# Mutating a nanobody against a Janibacter DUF2249 protein

The target was a DUF2249 domain-containing protein from Janibacter: MTETNLQMAEDIPALDVRPIPRAIRHATVIGALSAIRPGRSLDLVAPHDPQPLLRQVEGLEPGVWSVEYLVEGPEAWTLRLTRAA

The starting nanobody, numbered sequentially rather than by an antibody scheme, was: AVQLQASGGGFVQPGGSLRLSCAASGFTIDGYDMGWFRQAPGKEREFVSAITWVGDRTYYADSVKGRFTISRDNSKNTVYLQMNSLRAEDTATYYCAADRNISPDVDLQEKYKYWGQGTQVTVSS

Co-folded model of the target and the binder:
């Protein structure tokens, strides 16, 4: 497809951190979030409610990220993080 | 069962103080945006105050700013509303509310998924 005016669904990238070692998990997510432009989202899949990560993200960029819980466990937690600015 | 139980209302003279409590059961409030709303008879429910899921940001309606203080104690699974310098127009049923999603629309009642039954505050001159 060569034309940019075709109706293409904008894909929301998904990052599953369950296979990522715990020691680098937060840095991996924060790095991925840095690539998300305002108005865009990333779907995060985690083995637990990722509250410590969300607190770190909030501390780095207060008020920038909204979070919608798409799947609330217990086996997997899927959160949609949307960059407001 | 998810429940929010608001308490601490009562009768108070103008200029007095009350402290409302909102105890949660069936979930932990850690990670939830929490809010207080109120409704006087014959009026629409209105925003009073909110505290973010981390507890670092608080929001107040202009009518209560400087007089009311919202706080949270995650170890007691409870949110508080300290109400000082009460006025007759503060008379209402006060409802607490909670939402798992983190979003900037903390002052909109449509944001909140869980609601308490309310506690009556009456400020009588």
């Amino acid at each position: 497809m060569t034309e940019t005016n075709l109706q293409m669904a904008e894909d929301i990238p998904a990052l599953d951190v369950r296979p990522i070692p715990r020691a680098i998990r937060h840095a991996t997510v924060i790095g991925a979030l840095s690539a998300i432009r305002p108005g865009r989202s990333l779907d995060l899949v985690a083995p637990h409610d990722p509250q410590p990560l969300l607190r770190q993200v909030e501390g780095l960029e207060p008020g920038v990220w909204s979070v919608e819980y798409l799947v609330e466990g217990p086996e997997a937690w899927t959160l949609r993080l949307t960059r407001a600015a | 069962a998810v429940q929010l139980q608001a308490s601490g209302g009562g009768f108070v003279q103008p200029g007095g103080s009350l402290r409302l409590s909102c105890a949660a059961s069936g979930f932990t409030i850690d990670g939830y945006d929490m809010g207080w709303f109120r409704q006087a008879p014959g009026k629409e429910r209105e925003f009073v105050s909110a505290i973010t899921w981390v507890g670092d940001r608080t929001y107040y309606a202009d009518s209560v700013k400087g007089r009311f203080t919202i706080s949270r104690d995650n170890s007691k699974n409870t949110v508080y509303l300290q109400m000082n310098s009460l006025r007759a127009e503060d008379t209402a049923t006060y409802y607490c509310a909670a939402d798992r999603n983190i979003s900037p629309d903390v002052d909109l009642q449509e944001k909140y998924k869980y609601w308490g039954q309310g506690t009556q505050v009456t400020v009588s001159s």

All structures and binding effects here were computed, not measured.

## Design 1: G31T

The G31T variant showed improved predicted binding. Gly31, in the binder's CDR1 loop, had only grazed the target's Gln51 and Arg55, whereas threonine supplied a side chain that rested against Gln51.

Its neighbors adjusted too. The binder's Asp30 traded a salt bridge with target Arg55 for a backbone hydrogen bond. In CDR2, Trp53 made its own backbone hydrogen bond to Arg55 and left target Glu58, while Val54 settled against target Leu54. The gain may have come from this wider rearrangement. G31T became the reference, the design to build on and compare against.

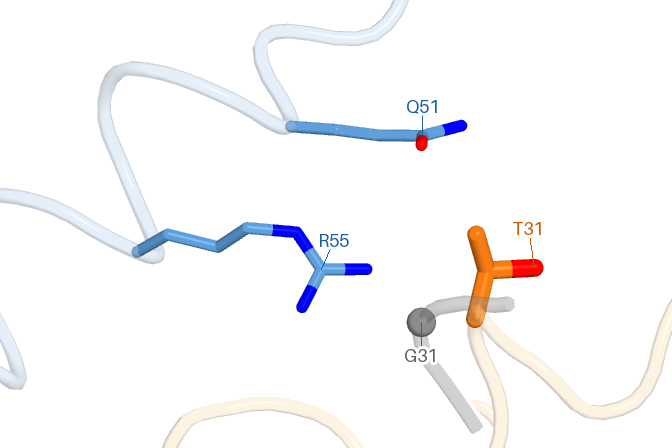
G31T, with the old side chain in gray, the new one in orange, and target residues Gln51 and Arg55 in blue. Throughout, dashed lines are the polar contacts of just the one model drawn; the discussion ignores those that don't recur across predictions.

## Design 2: T28D/T31G/R57T/Q109A

The model said T28D/T31G/R57T/Q109A greatly weakened the interface, and it could not place the binder reliably. In the reference, the binder's Thr31 had touched target Gln51, and Arg57 in CDR2 had formed a salt bridge with target Glu58. Thr28 in CDR1 and Gln109 in CDR3 had no lasting contacts. Losing the charge pair was a plausible cause, though this design alone could not separate the four mutations.

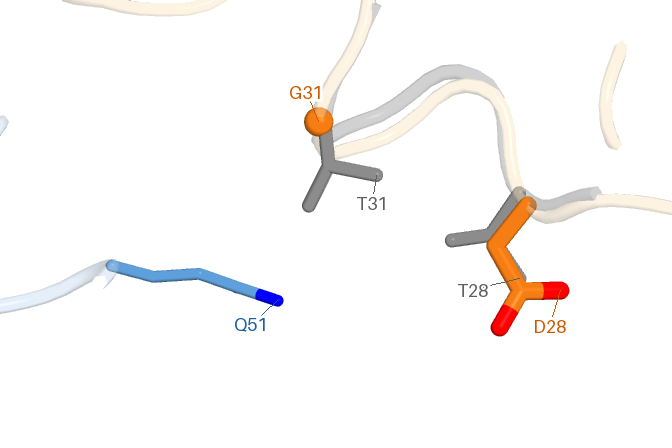
T31G and T28D overlaid on the reference pose, with target Gln51.

## Design 3: N101K

According to the structural model, N101K sharply decreased binding, leaving no dependable pose. Asn101 in CDR3 had lain against target Glu68 and hydrogen-bonded to the backbone of target Tyr69. A lysine beside a glutamate might look attractive, but its long, flexible side chain probably could not reproduce the hydrogen bond of the short amide.

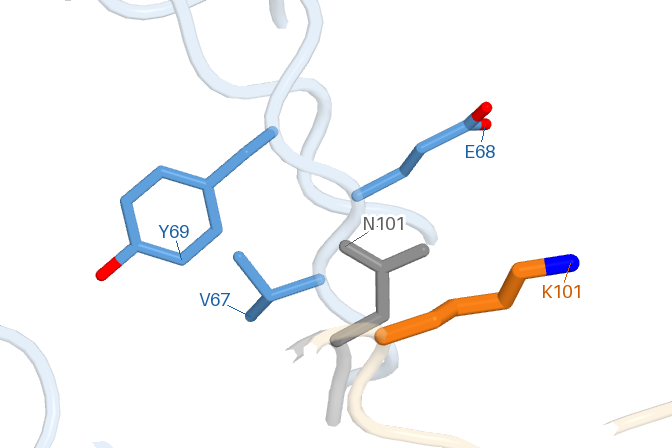
N101K with target Val67, Glu68 and Tyr69.

## Design 4: T52S

T52S was worth a look, because it badly impaired predicted binding by removing a single methyl group. Neither threonine nor serine at this CDR2 position held a contact with the target. Next door, however, the binder's Trp53 lost its packing against target Gln51, and its Val54 came away from target Leu54. The branched threonine may have braced the loop so that those neighbors could reach the helix.

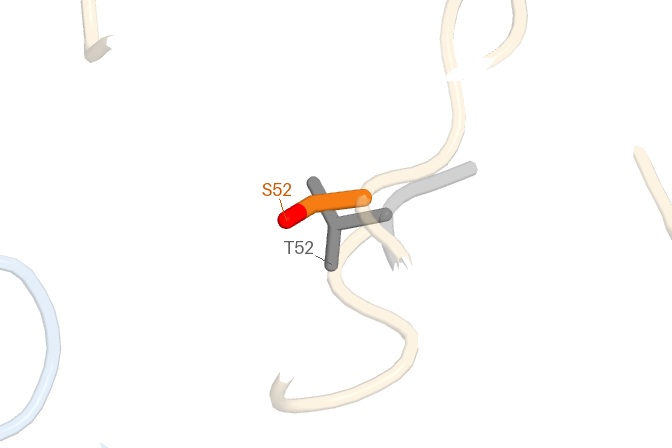
T52S, with no target residue close enough to be drawn.

## Design 5: I102L

The I102L variant showed greatly reduced predicted binding, with no trustworthy placement on the target. Ile102 in CDR3 had nestled against the target's Leu54 and Val67 and paired with Val67 through a backbone-to-backbone hydrogen bond. Leucine is just as large but branches one carbon farther out, so the site seemed to care about shape as well as hydrophobicity.

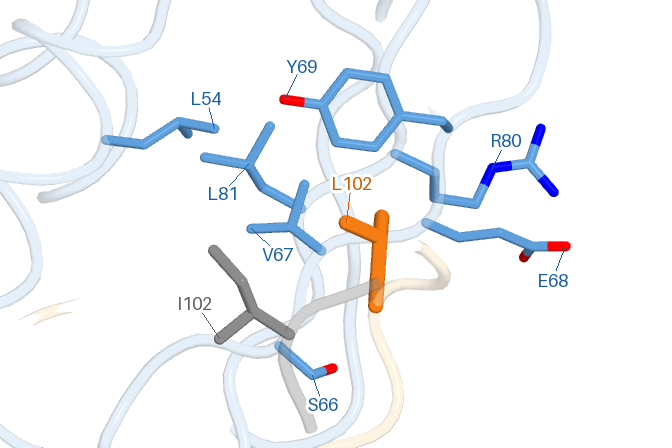
I102L overlaid on the reference pose, with target residues including Leu54, Ser66 and Val67.

## Design 6: T31G/Q109A

The model said T31G/Q109A strengthened the interface. The restored Gly31 in CDR1 only brushed target Gln51, and CDR3 position 109 had no stable contact before or after, so the contacts did not explain the gain.

This became the reference, differing from the start only by Q109A. Both mutations had also been in design 2, which pointed to T28D, R57T or the two together as the trouble there.

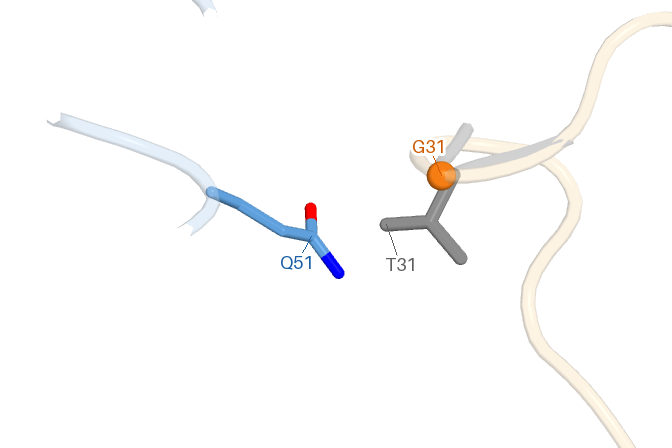
T31G with target Gln51.

## Design 7: V54S/D99R/N101F/I102F

According to the structural model, V54S/D99R/N101F/I102F decreased binding steeply, and no reliable complex emerged. Val54 in CDR2 had sat against the target's Leu54, Arg55 and Glu58, and serine offered less nonpolar surface. In CDR3, Asp99 had no regular partner, but Asn101 and Ile102 had held the target strand from Val67 to Tyr69. Two bulky rings may have crowded that strand, although no single mutation could be blamed.

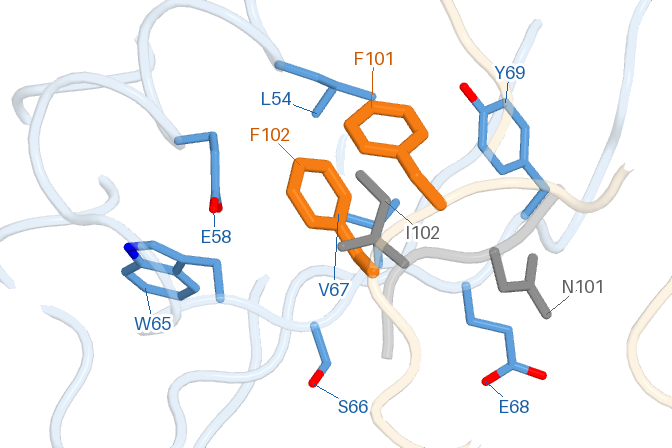
I102F and N101F with target residues including Leu54, Val67, Glu68 and Tyr69.

## Design 8: P104R

P104R deserved a look, because it strongly impaired modelled binding. Pro104 in CDR3 had skimmed target Ser66, and arginine reached target Ala84 instead.

Elsewhere, the binder's Asp30 and Trp53 lost their backbone hydrogen bonds to target Arg55. Trp53 replaced the binder's Val54 against target Glu58, and Asp56 of CDR2 came close to that same glutamate. In this setting, the lost bonds and the repulsion between two acids probably outweighed the new contact.

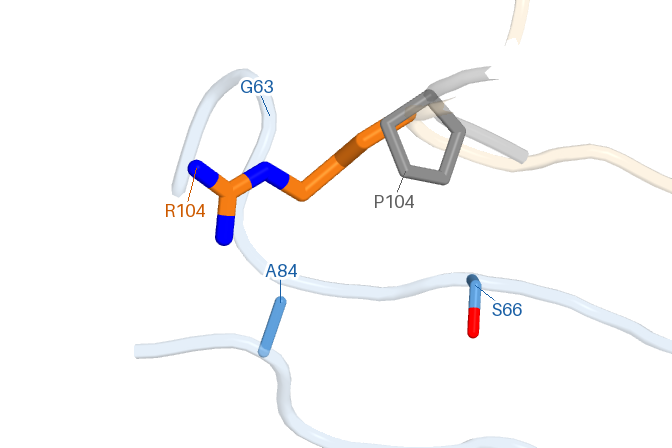
P104R with target Gly63, Ser66 and Ala84.

## Design 9: T52S/P104R

The T52S/P104R variant showed reduced predicted binding, though the drop was smaller than with P104R alone. Binder position 52 still held no contact. Arg104 now hydrogen-bonded to the backbone of target Gly63, and the binder's Arg57 to that of target Pro62.

These additions apparently did not cover the losses. Both backbone hydrogen bonds to target Arg55 disappeared, the binder's Trp53 gave up target Gln51 while gaining Glu58, and its Asp56 again sat near that negative charge.

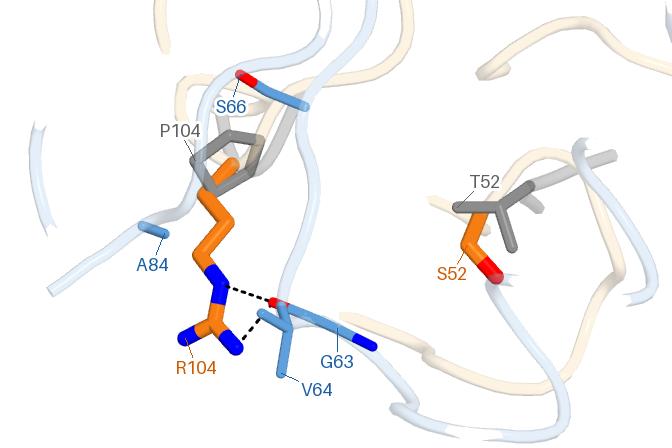
P104R and T52S with target Gly63, Val64, Ser66 and Ala84.

## Design 10: I102V

The model said I102V severely weakened the interface. Valine kept this CDR3 position's backbone pairing and packing with target Val67 but, being one carbon smaller, no longer reached target Leu54. The binder's Asp30 and Trp53 also lost their hydrogen bonds to target Arg55, while Trp53 and Asp56 drew up to target Glu58. Isoleucine seemed to matter because it spanned the target's strand and helix at once.

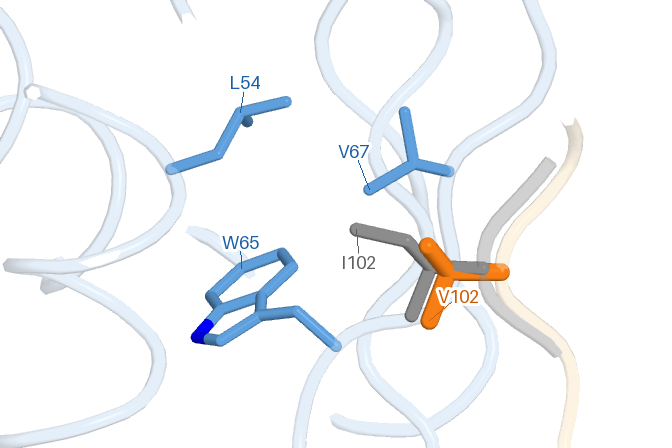
I102V with target Leu54, Trp65 and Val67.

## Design 11: V54E/R100S/N101D/S103D

According to the structural model, V54E/R100S/N101D/S103D greatly decreased binding and left the pose unresolved. Arg100 in CDR3 had formed salt bridges with the target's Asp49 and Glu72 and leaned on its Tyr69. That positive charge was removed, and acids replaced the binder's Val54 and Asn101, which had touched target Glu58 and Glu68 respectively. A third replaced Ser103, at the fringe near target Ser66. Repulsion from an already acidic surface was a likely combined effect.

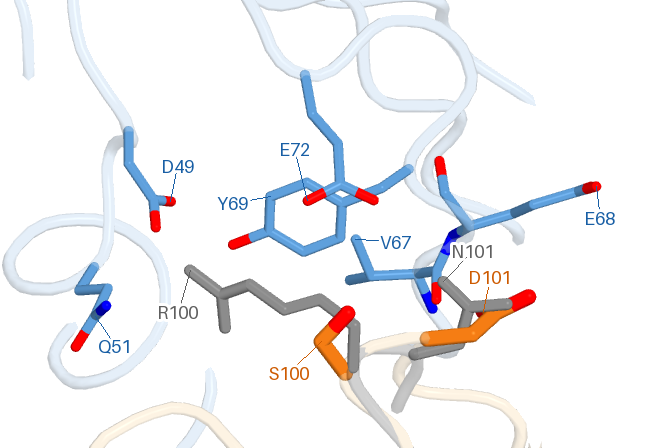
R100S and N101D overlaid on the reference pose, with target residues including Asp49, Glu68, Tyr69 and Glu72.

## Design 12: R100L

R100L merited attention, because it impaired predicted binding severely on its own, with no convincing pose. Leucine could in principle cover part of target Tyr69, but it could not replace the salt bridges to the target's Asp49 and Glu72. This suggested that hydrophobic bulk was no substitute for arginine's charge and reach at this CDR3 position.

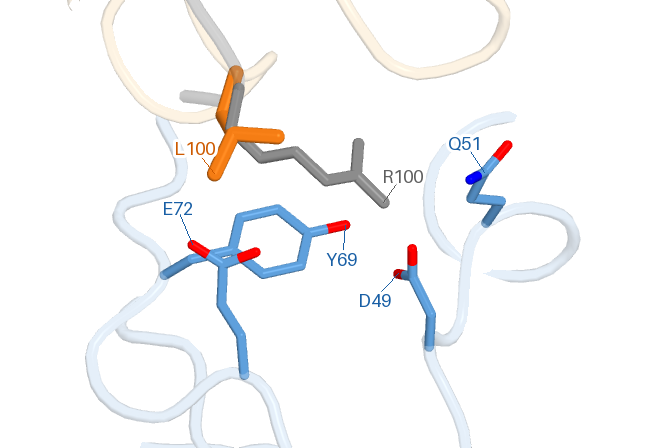
R100L overlaid on the reference pose, with target Asp49, Gln51, Tyr69 and Glu72.

## Design 13: D56G/P104R/L108P/A109Q

The D56G/P104R/L108P/A109Q variant showed improved predicted binding and became the reference. Arg104 in CDR3 lay against target Ala84, replacing proline's faint contact with target Ser66. Position 56 in CDR2 and positions 108 and 109 in CDR3 had no persistent contacts before or after.

P104R had been unfavorable in design 8, but this time the hydrogen bonds to target Arg55 survived. Removing the binder's Asp56 may have made the arginine tolerable by preventing repulsion from target Glu58, or Pro108 may have stiffened CDR3. Neither idea was tested alone. All four mutations were carried forward, with A109Q restoring the original glutamine.

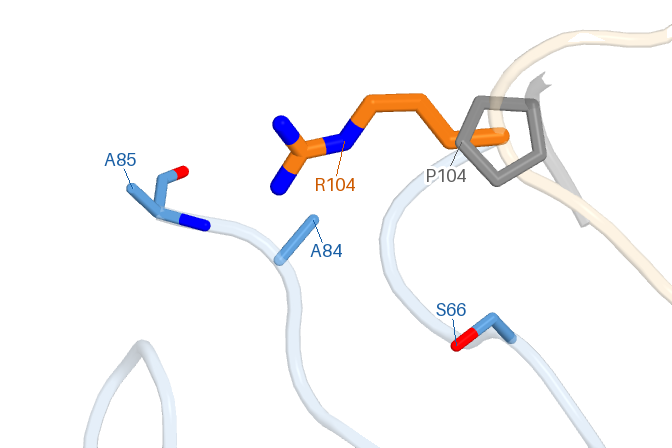
P104R with target Ser66, Ala84 and Ala85.

## Design 14: G31R/R104H

The model said G31R/R104H weakened the interface considerably. In CDR1, Arg31 both packed against and hydrogen-bonded to target Gln51, which glycine had hardly reached. In CDR3, His104 exchanged arginine's contact with target Ala84 for a hydrogen bond to the backbone of target Gly63. The lost packing may have mattered, but the contacts did not readily explain so large a drop. New hydrogen bonds were no guarantee of a better prediction.

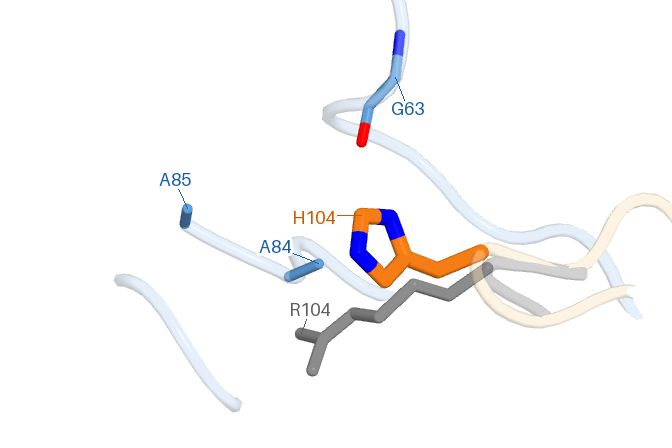
R104H with target Gly63, Ala84 and Ala85.

## Design 15: D30N/G31Q

According to the structural model, D30N/G31Q decreased binding sharply, and the binder's position became uncertain. Asp30 in CDR1 had bonded to target Arg55 through its backbone, which asparagine could in principle also do, and Gly31 had lightly touched target Gln51. Losing a negative charge near Arg55 or adding bulk at binder position 31 could have unsettled the loop, but the two effects were not separable.

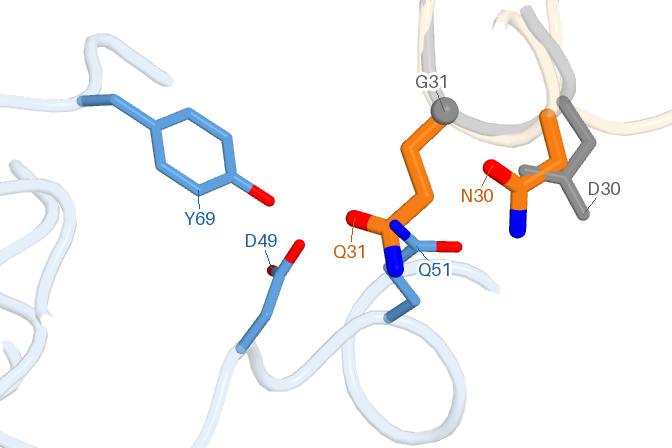
G31Q and D30N overlaid on the reference pose, with target Asp49, Gln51 and Tyr69.

## Design 16: V54A/R100K/S103D/K113I

V54A/R100K/S103D/K113I was worth examining, because it heavily impaired predicted binding and gave no credible pose. Alanine shortened the CDR2 side chain that had met target Glu58. In CDR3, Lys100 kept a positive charge but lacked the broad guanidinium group that had bridged the target's Asp49 and Glu72.

The binder's Ser103 and Lys113 had only glanced off target Ser66 and Glu72 respectively, yet both replacements made it more negative against an acidic site. Any of the four could have contributed.

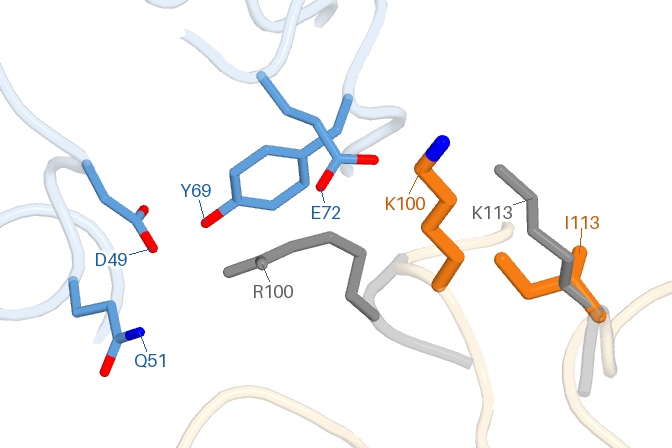
R100K and K113I overlaid on the reference pose, with target Asp49, Gln51, Tyr69 and Glu72.

## Design 17: R104P

The R104P variant showed much weaker predicted binding. Returning this CDR3 position to proline removed the contact with target Ala84 and put nothing lasting in its place. The pose shifted, and the binder's Ile102 came off target Leu54.

Proline had been far better than arginine in design 8, and here the order was reversed. The value of Arg104 evidently depended on one or more of the mutations that accompanied it in design 13.

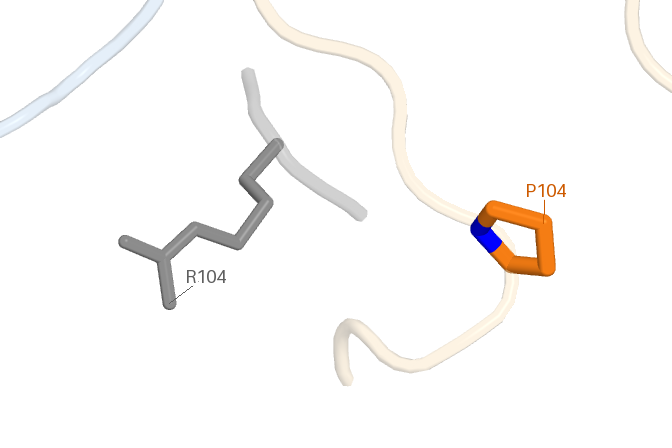
R104P with the old binder overlaid on the new pose and no target residue close enough to be drawn.

## Design 18: I102L

The model said I102L, now made on the newer reference, again greatly weakened the interface. This time there was a pose to inspect. Leu102 in CDR3 retained the backbone hydrogen bond and packing with target Val67 but lost target Leu54, just as valine had. That supported the idea that isoleucine's particular length and branching let it touch both.

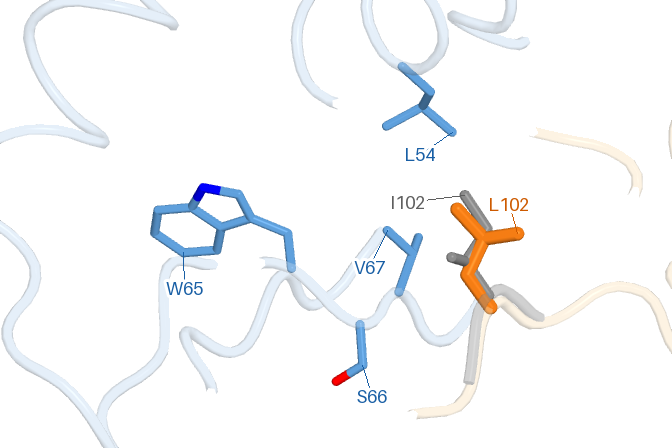
I102L with target Leu54, Trp65, Ser66 and Val67.

## Design 19: V54I/N101F/I102M/R104P

According to the structural model, V54I/N101F/I102M/R104P decreased binding drastically, with no settled placement. Isoleucine enlarged the CDR2 residue facing target Glu58. In CDR3, Phe101 lacked the amide that had bonded to the backbone of target Tyr69, and flexible Met102 replaced the branched residue against the target's Leu54 and Val67. R104P removed the side chain that had reached target Ala84. It had already been costly alone, so the share of the other three remained unknown.

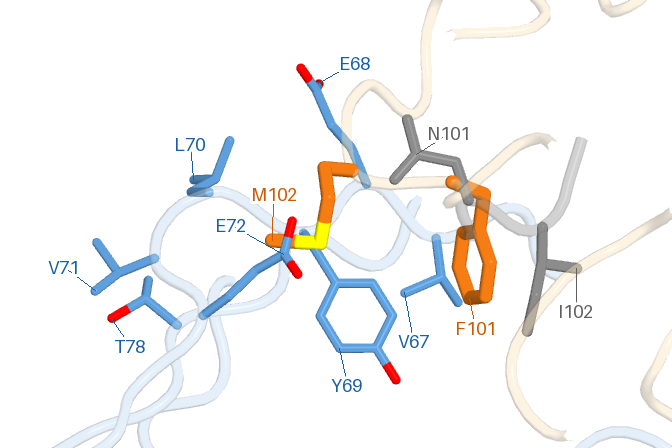
N101F and I102M overlaid on the reference pose, with target residues including Val67, Glu68 and Tyr69.

## The final design and what this target wants

The best overall was design 13, which differed from the start by D56G/P104R/L108P. It was predicted to bind far better than the starting nanobody, with a confidently modelled interface.

Its sequence was: AVQLQASGGGFVQPGGSLRLSCAASGFTIDGYDMGWFRQAPGKEREFVSAITWVGGRTYYADSVKGRFTISRDNSKNTVYLQMNSLRAEDTATYYCAADRNISRDVDPQEKYKYWGQGTQVTVSS

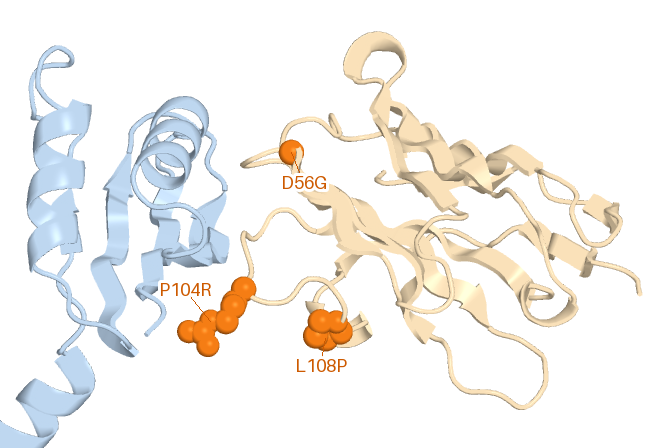
The final complex, with the target in pale blue, the binder in pale orange and the side chains that differ from the start as orange spheres.

The predictions favored three consecutive CDR3 residues as the core of the interface. Position 100 called for arginine, pairing with the target's Asp49 and Glu72 and resting on Tyr69. Position 101 suited a short, neutral asparagine that lay against target Glu68 and bonded to the Tyr69 backbone. Position 102 called for isoleucine, pairing with the backbone of target Val67 while reaching target Leu54. Even leucine and valine were poor substitutes.

Along the target's helix, the favored binder placed aromatic Trp53 against Gln51, Leu54 and Arg55, with backbone hydrogen bonds from its Asp30 and Trp53 to Arg55. Its nonpolar Val54 and positive Arg57 both met target Glu58, and its Thr52 appeared to support that loop. These CDR1 and CDR2 contact residues were never mutated alone, so the evidence for them was less direct. Every improved design had a small residue, glycine or threonine, at binder position 31. At the edge of the site, Arg104 against target Ala84 was favored only in the company of the binder's Gly56, Pro108 and Gln109.

The predictions went against designs that added acids facing this acidic surface, reshaped the CDR3 core, or gained a peripheral contact while giving up the hydrogen bonds to target Arg55.